# Fitting a minibinder to a YdhG-like protein

A surface that mixes aromatic rings with many lysines and arginines poses two chemical problems. The rings offer nonpolar faces to cover, while the charged groups beside them need either water or a polar partner. A 93-residue minibinder faced such a site on a bacterial YdhG-like domain-containing protein.

Target sequence: MKDPNVDEFIQSADKWSAEMAFLRRILLDCLMVETYKWRTPVYMVGTKNIIAISSLKDHCALNFFNGALLQDEENMLIKPGEHTQLGRWMKFNSVEQILAKEELIKAYILEAIEVEKMGLKMEKSTEIPHPEELTAIFDKKPALKTAFDKLTLGRQRAYLRFFTDGKQSETRTSRIEKNEKYILKGIGLTDCICGLTKRKPSCDGSHRAIENFKR

Starting binder: QNYTIEMQEEGLTLVVKIISNDGELTVEYGYYDNEEGETESYTVSLDNFKEGIEELLIELGIDPEAIIEDLKAQIEETVDDEDDVEELLEELN

Folding the sequences together gives this model.
């Protein structure tokens, strides 16, 4: 199903209009759901964003949101930056190139769909490992571990960064213990805990009289 | 001229929009939670660009250094005007 906003985006483009139109057709031939997000054509399976069409300076590209999980046996995928973990670009600079590689492009799109359906995810970065003090507390308090695991990944990362910022084991343990009650209630490190804020879940500063930690 | 950069990180899509009008740059940034579907977005002046996106990344539990370096690389691949590229990169240094 064609999105009218994507029609307008492609038709009005200064560059790559024809290339984007051909990439769009290939994506639709793979039965992806077309949407328009962030002023960008975005292609979905179910509720998951899988691929976008990107207009670059010297190329038109498919941005595979989880491109790192693809086998890429034909070496078609490029990391957008040296440290990029998940996203990958497949770049084109002509209609002829796209048409010549149509079946290969379809194979990559179908693999991206299959990876999403299988629920494959890249292993979490090791930049913020669980400190041994947290592991020890989780071993003794399985309900706390369960509550921590139910937090969004962002909230988990915020707590982990705060816990590991302590230079001494005693400091790390104290930070964990002081936050156990909030974690059990599903409350993130920066969430409001006082009930006074009008901007839930974020805080407007009303709770700072009860904070014991510097930030 | 309008540019959009999408950067995928552990269940999130970070979105940076760059608007160039007659050599004046405006940046907007935000994120989309791939599991929950809702986003927040922010508009900042260019001179607060680095600090603003770093603060957001830290709140999301993401190490900003690697993401900022990747953002610089994507700006070079996306933005047409070399003077605009140079200005954006300087503000991210």

The starting binder laid its strands against target W38 and F65, and its second helix along target H83, W89 and K57. Each trial edited the template, meaning the best design so far. All structures and changes in binding came from computation, and none from experiment.

## Trial 1: Positions 10 and 78

The first edits were E to L at position 10 and T to S at position 78. Binder E10, in a loop, grazed target L86, K124, L153 and R157, while binder T78, in the second helix, grazed target S55, L56 and K57.

The model rated this variant far less likely to bind, so the template stayed. No reliable binding arrangement emerged, and neither edit could be blamed alone.

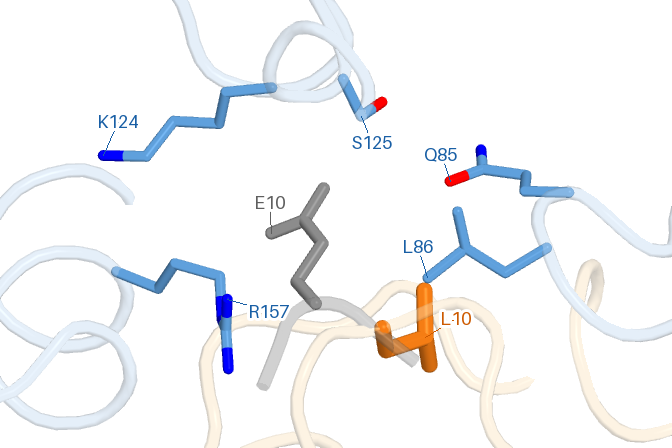
E to L at position 10, overlaid on the template's pose, with the old side chain gray, the new one orange and target residues, including L86, K124 and R157, blue. These views use one predicted model apiece and draw its polar contacts as dashes; the description keeps to bonds found in a majority of the models.

## Trial 2: Position 77

The edit was E to F at position 77, in the second helix. The glutamate rested on target W89, formed a salt bridge with target K91 and shared a backbone hydrogen bond with target K57.

Predicted binding became far less likely, and the edit was dropped. The model could not place the binder with confidence. A rigid ring may have been too bulky here, and it offered target K91 no hydrogen bond.

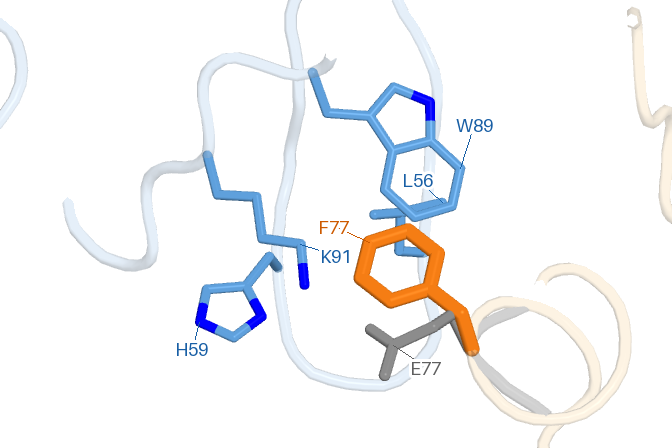
E to F at position 77, overlaid on the template's pose near target L56, W89 and K91.

## Trial 3: Position 78

This trial changed T to L at position 78, where the threonine lightly touched target S55, L56 and K57.

By the model, the variant was much less likely to bind, and it was discarded. It had no dependable pose. Leucine may have crowded the helix against the target, though threonine's faint contacts did not explain so large a loss.

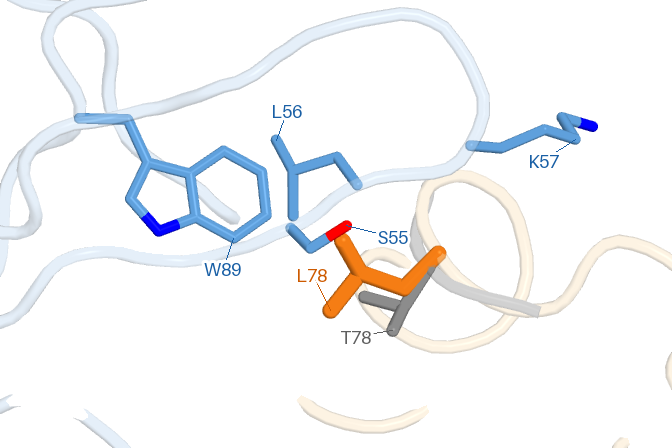
T to L at position 78, overlaid on the template's pose near target S55, L56, K57 and W89.

## Trial 4: Position 6

In the first strand, the edit was E to K at position 6. The glutamate lay against target W38 and hydrogen-bonded to target T40.

The variant came out far less likely to bind in the model, leaving the template unchanged. No convincing complex formed. A long, positive side chain probably suited this partly aromatic patch poorly, especially with target K37 nearby.

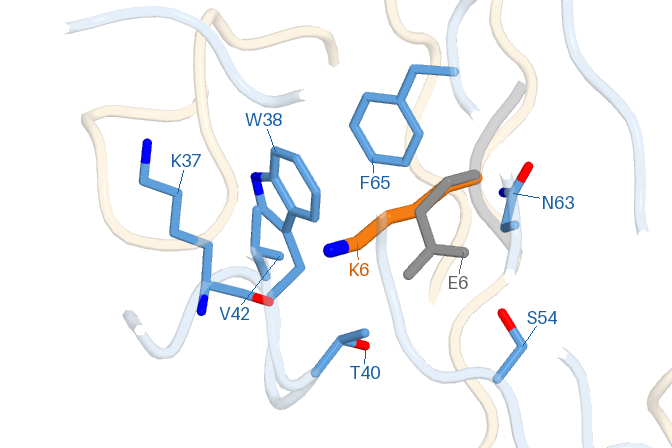
E to K at position 6, overlaid on the template's pose near target K37, W38, T40 and F65.

## Trial 5: Positions 4 and 77

T to D at position 4 came with E to W at position 77. Binder T4, in the first strand, hydrogen-bonded to the backbone of target W38, and binder E77 met target K57, W89 and K91.

The pair made predicted binding far less likely and was rejected. The pose was too uncertain to read. The result of phenylalanine at binder position 77 suggested that the ring could suffice to cause this, leaving the aspartate's effect unknown.

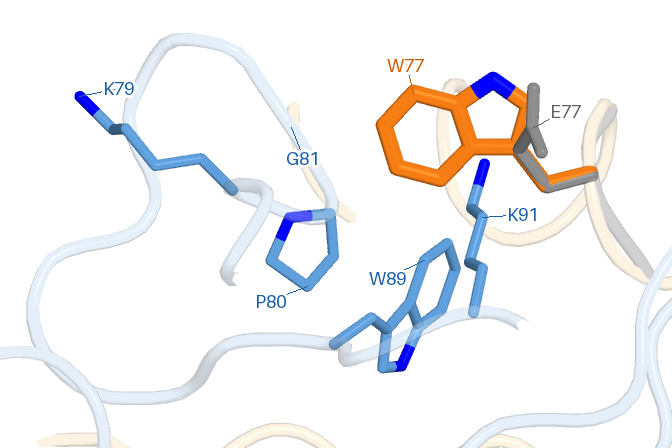
E to W at position 77, overlaid on the template's pose near target P80, W89 and K91.

## Trial 6: Position 10

The edit, E to P at position 10, replaced the loop glutamate that skimmed target L86, K124, L153 and R157.

The model judged binding much less likely, and the template stood. No trustworthy pose was found. Because the old contacts were slight, proline's restriction of the loop backbone seemed a likelier cause than the lost charge.

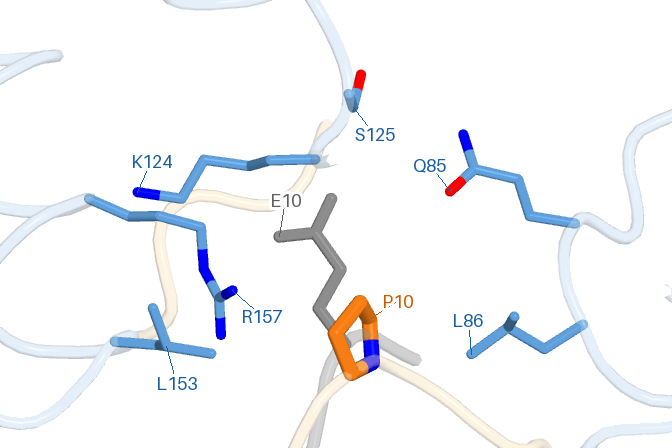
E to P at position 10, overlaid on the template's pose near target L86, K124, L153 and R157.

## Trial 7: Position 61

Another loop received G to Y at position 61. The glycine had only glancing contact with target G154, R157, A158 and R161.

The variant was about as likely to bind, by the model, and was not kept. The binder shifted, and the tyrosine found no consistent partner, so its added surface apparently went unused.

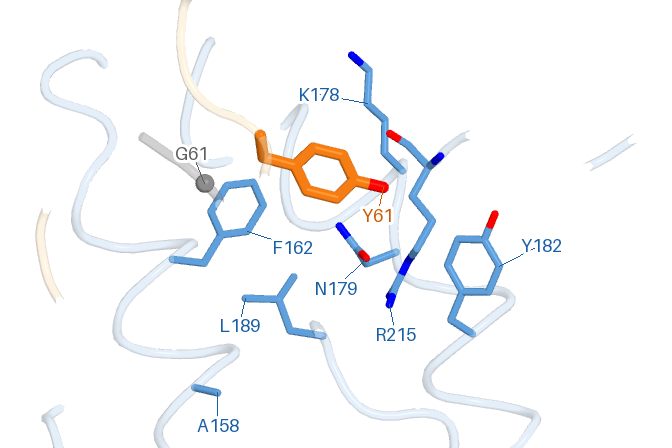
G to Y at position 61, with target A158, F162, Y182 and L189.

## Trial 8: Positions 66 and 76

The second helix took A to K at position 66 and E to F at position 76. The alanine sat against target H83, and the glutamate's backbone hydrogen-bonded to target K57.

Binding was predicted to be far less likely, and both edits were dropped. Without a reliable pose, possible crowding of target H83 by lysine could not be separated from any effect of phenylalanine.

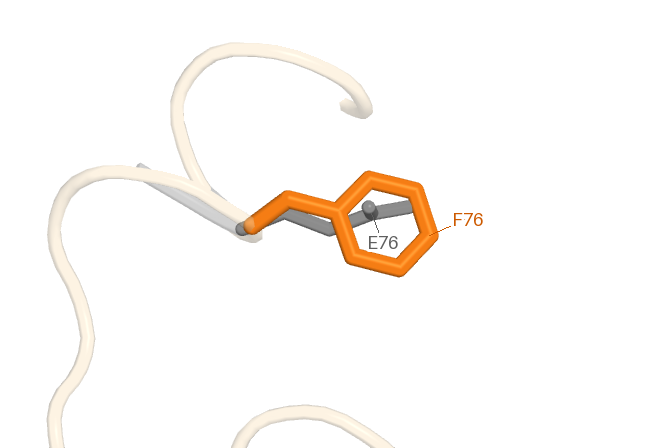
E to F at position 76, overlaid on the template's pose, with no target residue close enough to draw.

## Trial 9: Position 77

Here the edit was E to Q at position 77, replacing the acid that contacted target K57, W89 and K91.

The predicted likelihood of binding hardly moved, so the template kept glutamate. Glutamine preserved the contacts with target K57 and W89, and hydrogen-bonded to target K91 and the backbone of target P80. The pose shifted, and binder Y32 lost its bond to target K37. Set beside the aromatic variants, this suggested that size and hydrogen bonding mattered more here than charge.

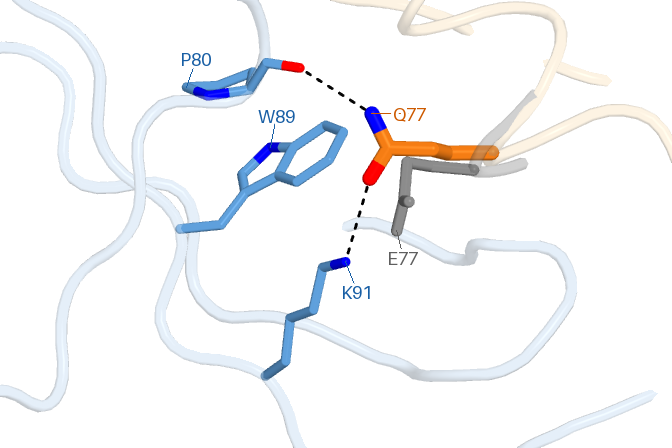
E to Q at position 77, with target P80, W89 and K91.

## Trial 10: Positions 4 and 63

This trial combined T to Y at position 4 with D to R at position 63. The threonine bonded to the backbone of target W38, and the loop aspartate brushed target R161.

The model found the variant less likely to bind, and it was set aside. Tyrosine leaned on target R39 without the old hydrogen bond, while the new arginine still brushed target R161. In the shifted pose, binder E6 gained a hydrogen bond to target S54, and binder E10 a salt bridge to target R161. The lost bond or the neighbouring positive charges may have outweighed these gains.

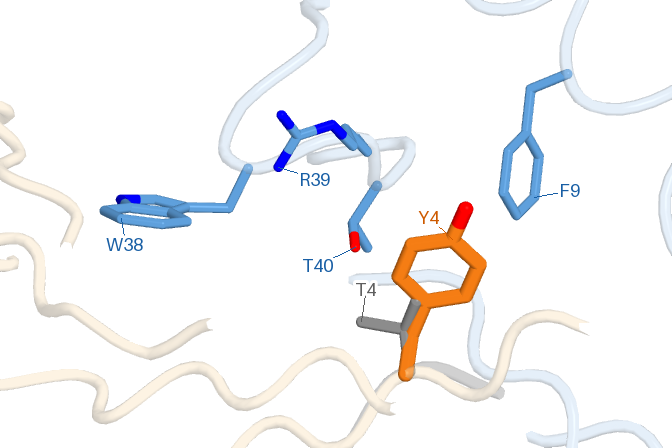
T to Y at position 4, with target W38, R39 and T40.

## Trial 11: Position 6

The edit was E to I at position 6, where glutamate touched target W38 and hydrogen-bonded to target T40.

By the model, this variant was far more likely to bind, and it became the template. Isoleucine nestled against target W38, T40 and F65, and its backbone bonded to target N63. Binder T4 gained packing against target W38, and binder N2 and I19 against target R39, although binder Y32 lost its bond to target K37.

Burying a charge is costly because it must shed water. A nonpolar, strand-favoring residue probably avoided that cost, which would also explain why lysine fared poorly.

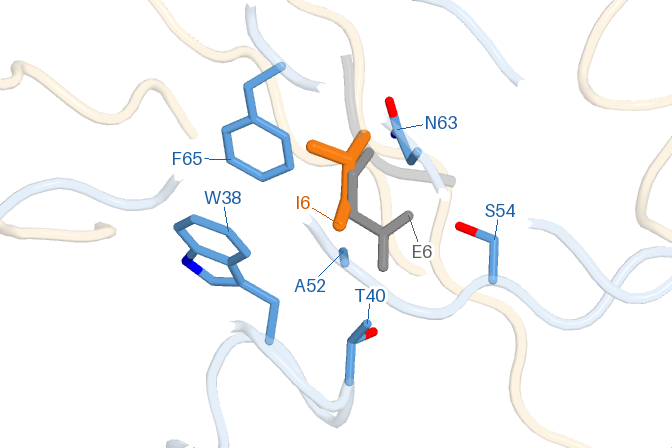
E to I at position 6, with target W38, T40, N63 and F65.

## Trial 12: Positions 12 and 42

The new template received L to Y at position 12 and Y to E at position 42. The leucine, in the second strand, grazed target G154 and R157, while the original tyrosine, in the fourth, lay against target R199.

Predicted binding was about as likely as before, and neither edit was retained. Binder Y12 had no lasting contact, and binder E42 formed a salt bridge with target R199. Binder Q8 and E9 gained bonds to the backbones of target G87 and L86, but binder I6 lost its bond to target N63. These exchanges may have cancelled out.

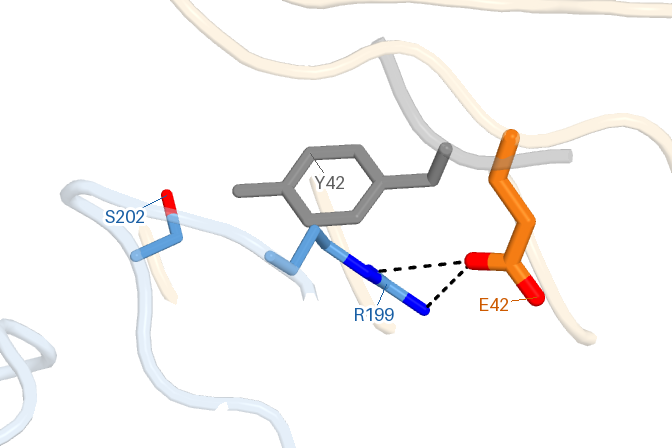
Y to E at position 42, with target R199 and S202.

## Trial 13: Positions 17 and 69

K to L at position 17 accompanied E to R at position 69. The lysine, in the second strand, rested on target W38 near the like charge of target R39. The glutamate, in the second helix, just reached target H83.

The model saw little difference in the likelihood of binding, so the template stayed. The new arginine packed and hydrogen-bonded with target H83, but leucine only skimmed target W38 and R39. The pose moved, drawing binder N2 and I19 off target R39. Lost packing may have offset any relief from repulsion.

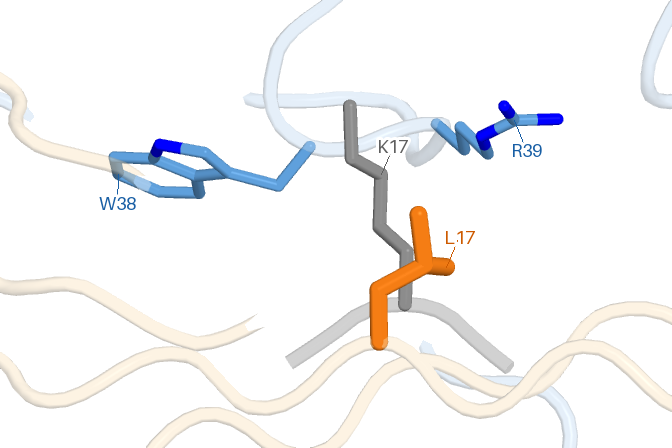
K to L at position 17, with target W38 and R39.

## Trial 14: Positions 17 and 43

The edits were K to W at position 17 and T to W at position 43. The lysine lay by target W38 and R39, and the threonine, in the fourth strand, grazed target R199.

This variant was about equally likely to bind in the model and was not adopted. Binder W17 pressed against target W38 and R39 and bonded to the former's backbone, while binder W43 found no stable partner. As the pose shifted, binder T13 gained packing but binder T4, Q8 and I19 lost some, apparently an even trade.

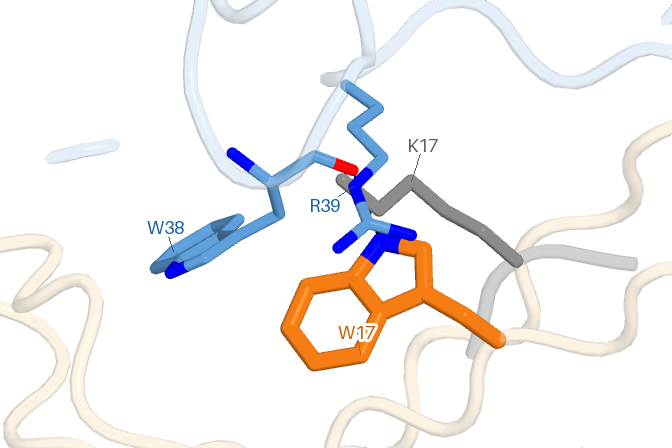
K to W at position 17, with target W38 and R39.

## Trial 15: Positions 10 and 39

E to Y at position 10 was paired with T to G at position 39. In this template, the glutamate touched target T126 and formed a salt bridge with target R157. The threonine, in the fourth strand, met target W38.

The computed likelihood of binding held roughly level, and the template remained. Tyrosine lay against target K124 and R157, while glycine made no regular contact. Binder T13 gained contact with target W38, and binder I19 left target R39. Ring packing may have stood in for the salt bridge.

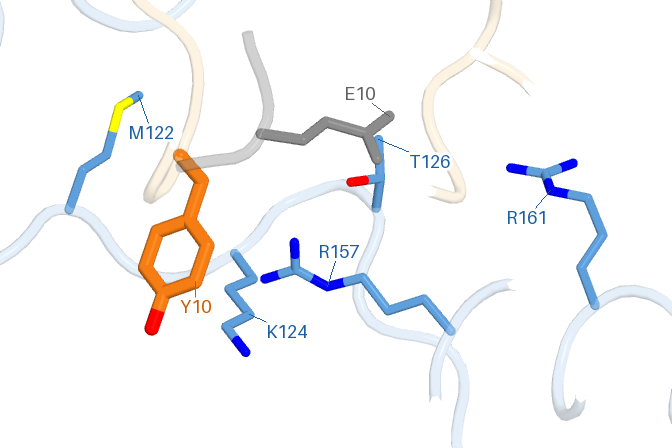
E to Y at position 10, with target K124, T126 and R157.

## Trial 16: Positions 70 and 76

The second helix received D to H at position 70 and E to P at position 76. The aspartate hydrogen-bonded to the backbone of target E82, H83 and T84 and to the side chains of the latter two. The glutamate's backbone bonded to target K57.

The variant was far less likely to bind, by the model, and was dropped. Histidine kept only the bonds to the backbone of target H83 and T84, and proline lost the bond to target K57. The pose shifted, costing binder N2, T4 and I6 contacts, though binder T13 gained packing. A thinner hydrogen-bond network, a helix distorted by proline, or both could have been responsible.

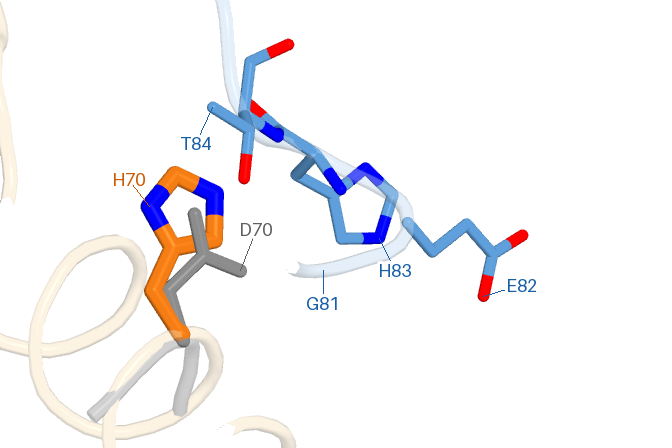
D to H at position 70, with target G81, E82, H83 and T84.

## Trial 17: Positions 15 and 62

This trial joined V to F at position 15 with I to L at position 62. The valine, in the second strand, touched target W38, and the loop isoleucine brushed target R161.

The model rated the variant more likely to bind, making it the template. Phenylalanine lay against target W38, joined by binder T13, while leucine only grazed target R157 and R161. Fuller coverage of the tryptophan was a plausible reason, but neither edit was tested alone.

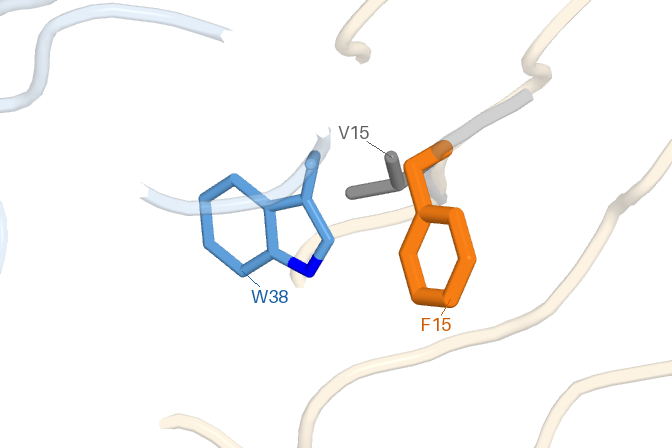
V to F at position 15, with target W38.

## What the target wants from a binder

The best design came from trial 17 and carried E to I at position 6, V to F at position 15 and I to L at position 62. By the model, it was far more likely to bind than the start, and its interface was predicted with confidence.

Final binder: QNYTIIMQEEGLTLFVKIISNDGELTVEYGYYDNEEGETESYTVSLDNFKEGIEELLIELGLDPEAIIEDLKAQIEETVDDEDDVEELLEELN

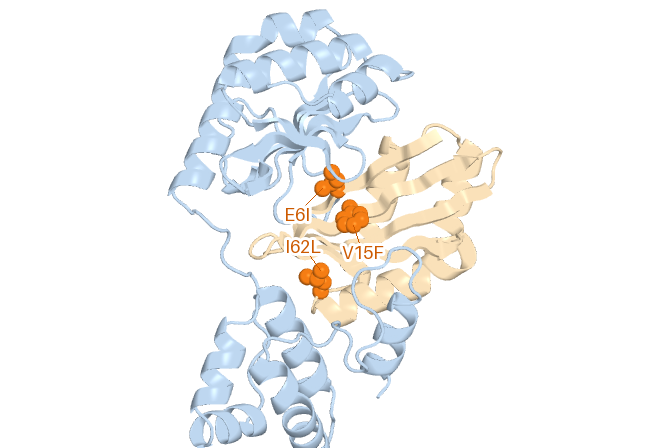
The final complex, with the target pale blue, the binder pale orange and side chains that differ from the start as orange spheres.

The predictions favored nonpolar cover for target W38 and F65, most clearly from isoleucine at binder position 6 and possibly from phenylalanine at position 15. Elsewhere they favored keeping polar partners: glutamate or glutamine at binder position 77 for target K91 and, on evidence from paired edits only, binder D70 for the loop around target H83 and binder T4 for the backbone of target W38. Salt bridges from binder E35 to target K48 and K121, and from binder D80 to target K15, were present but untested.

On the binder, the predictions disfavored charge at position 6, aromatic rings at 77, leucine at 78 and proline at 10, and both paired trials involving position 76 fared poorly. Variants with larger rings at positions 12, 17, 43 or 61 brought no predicted gain.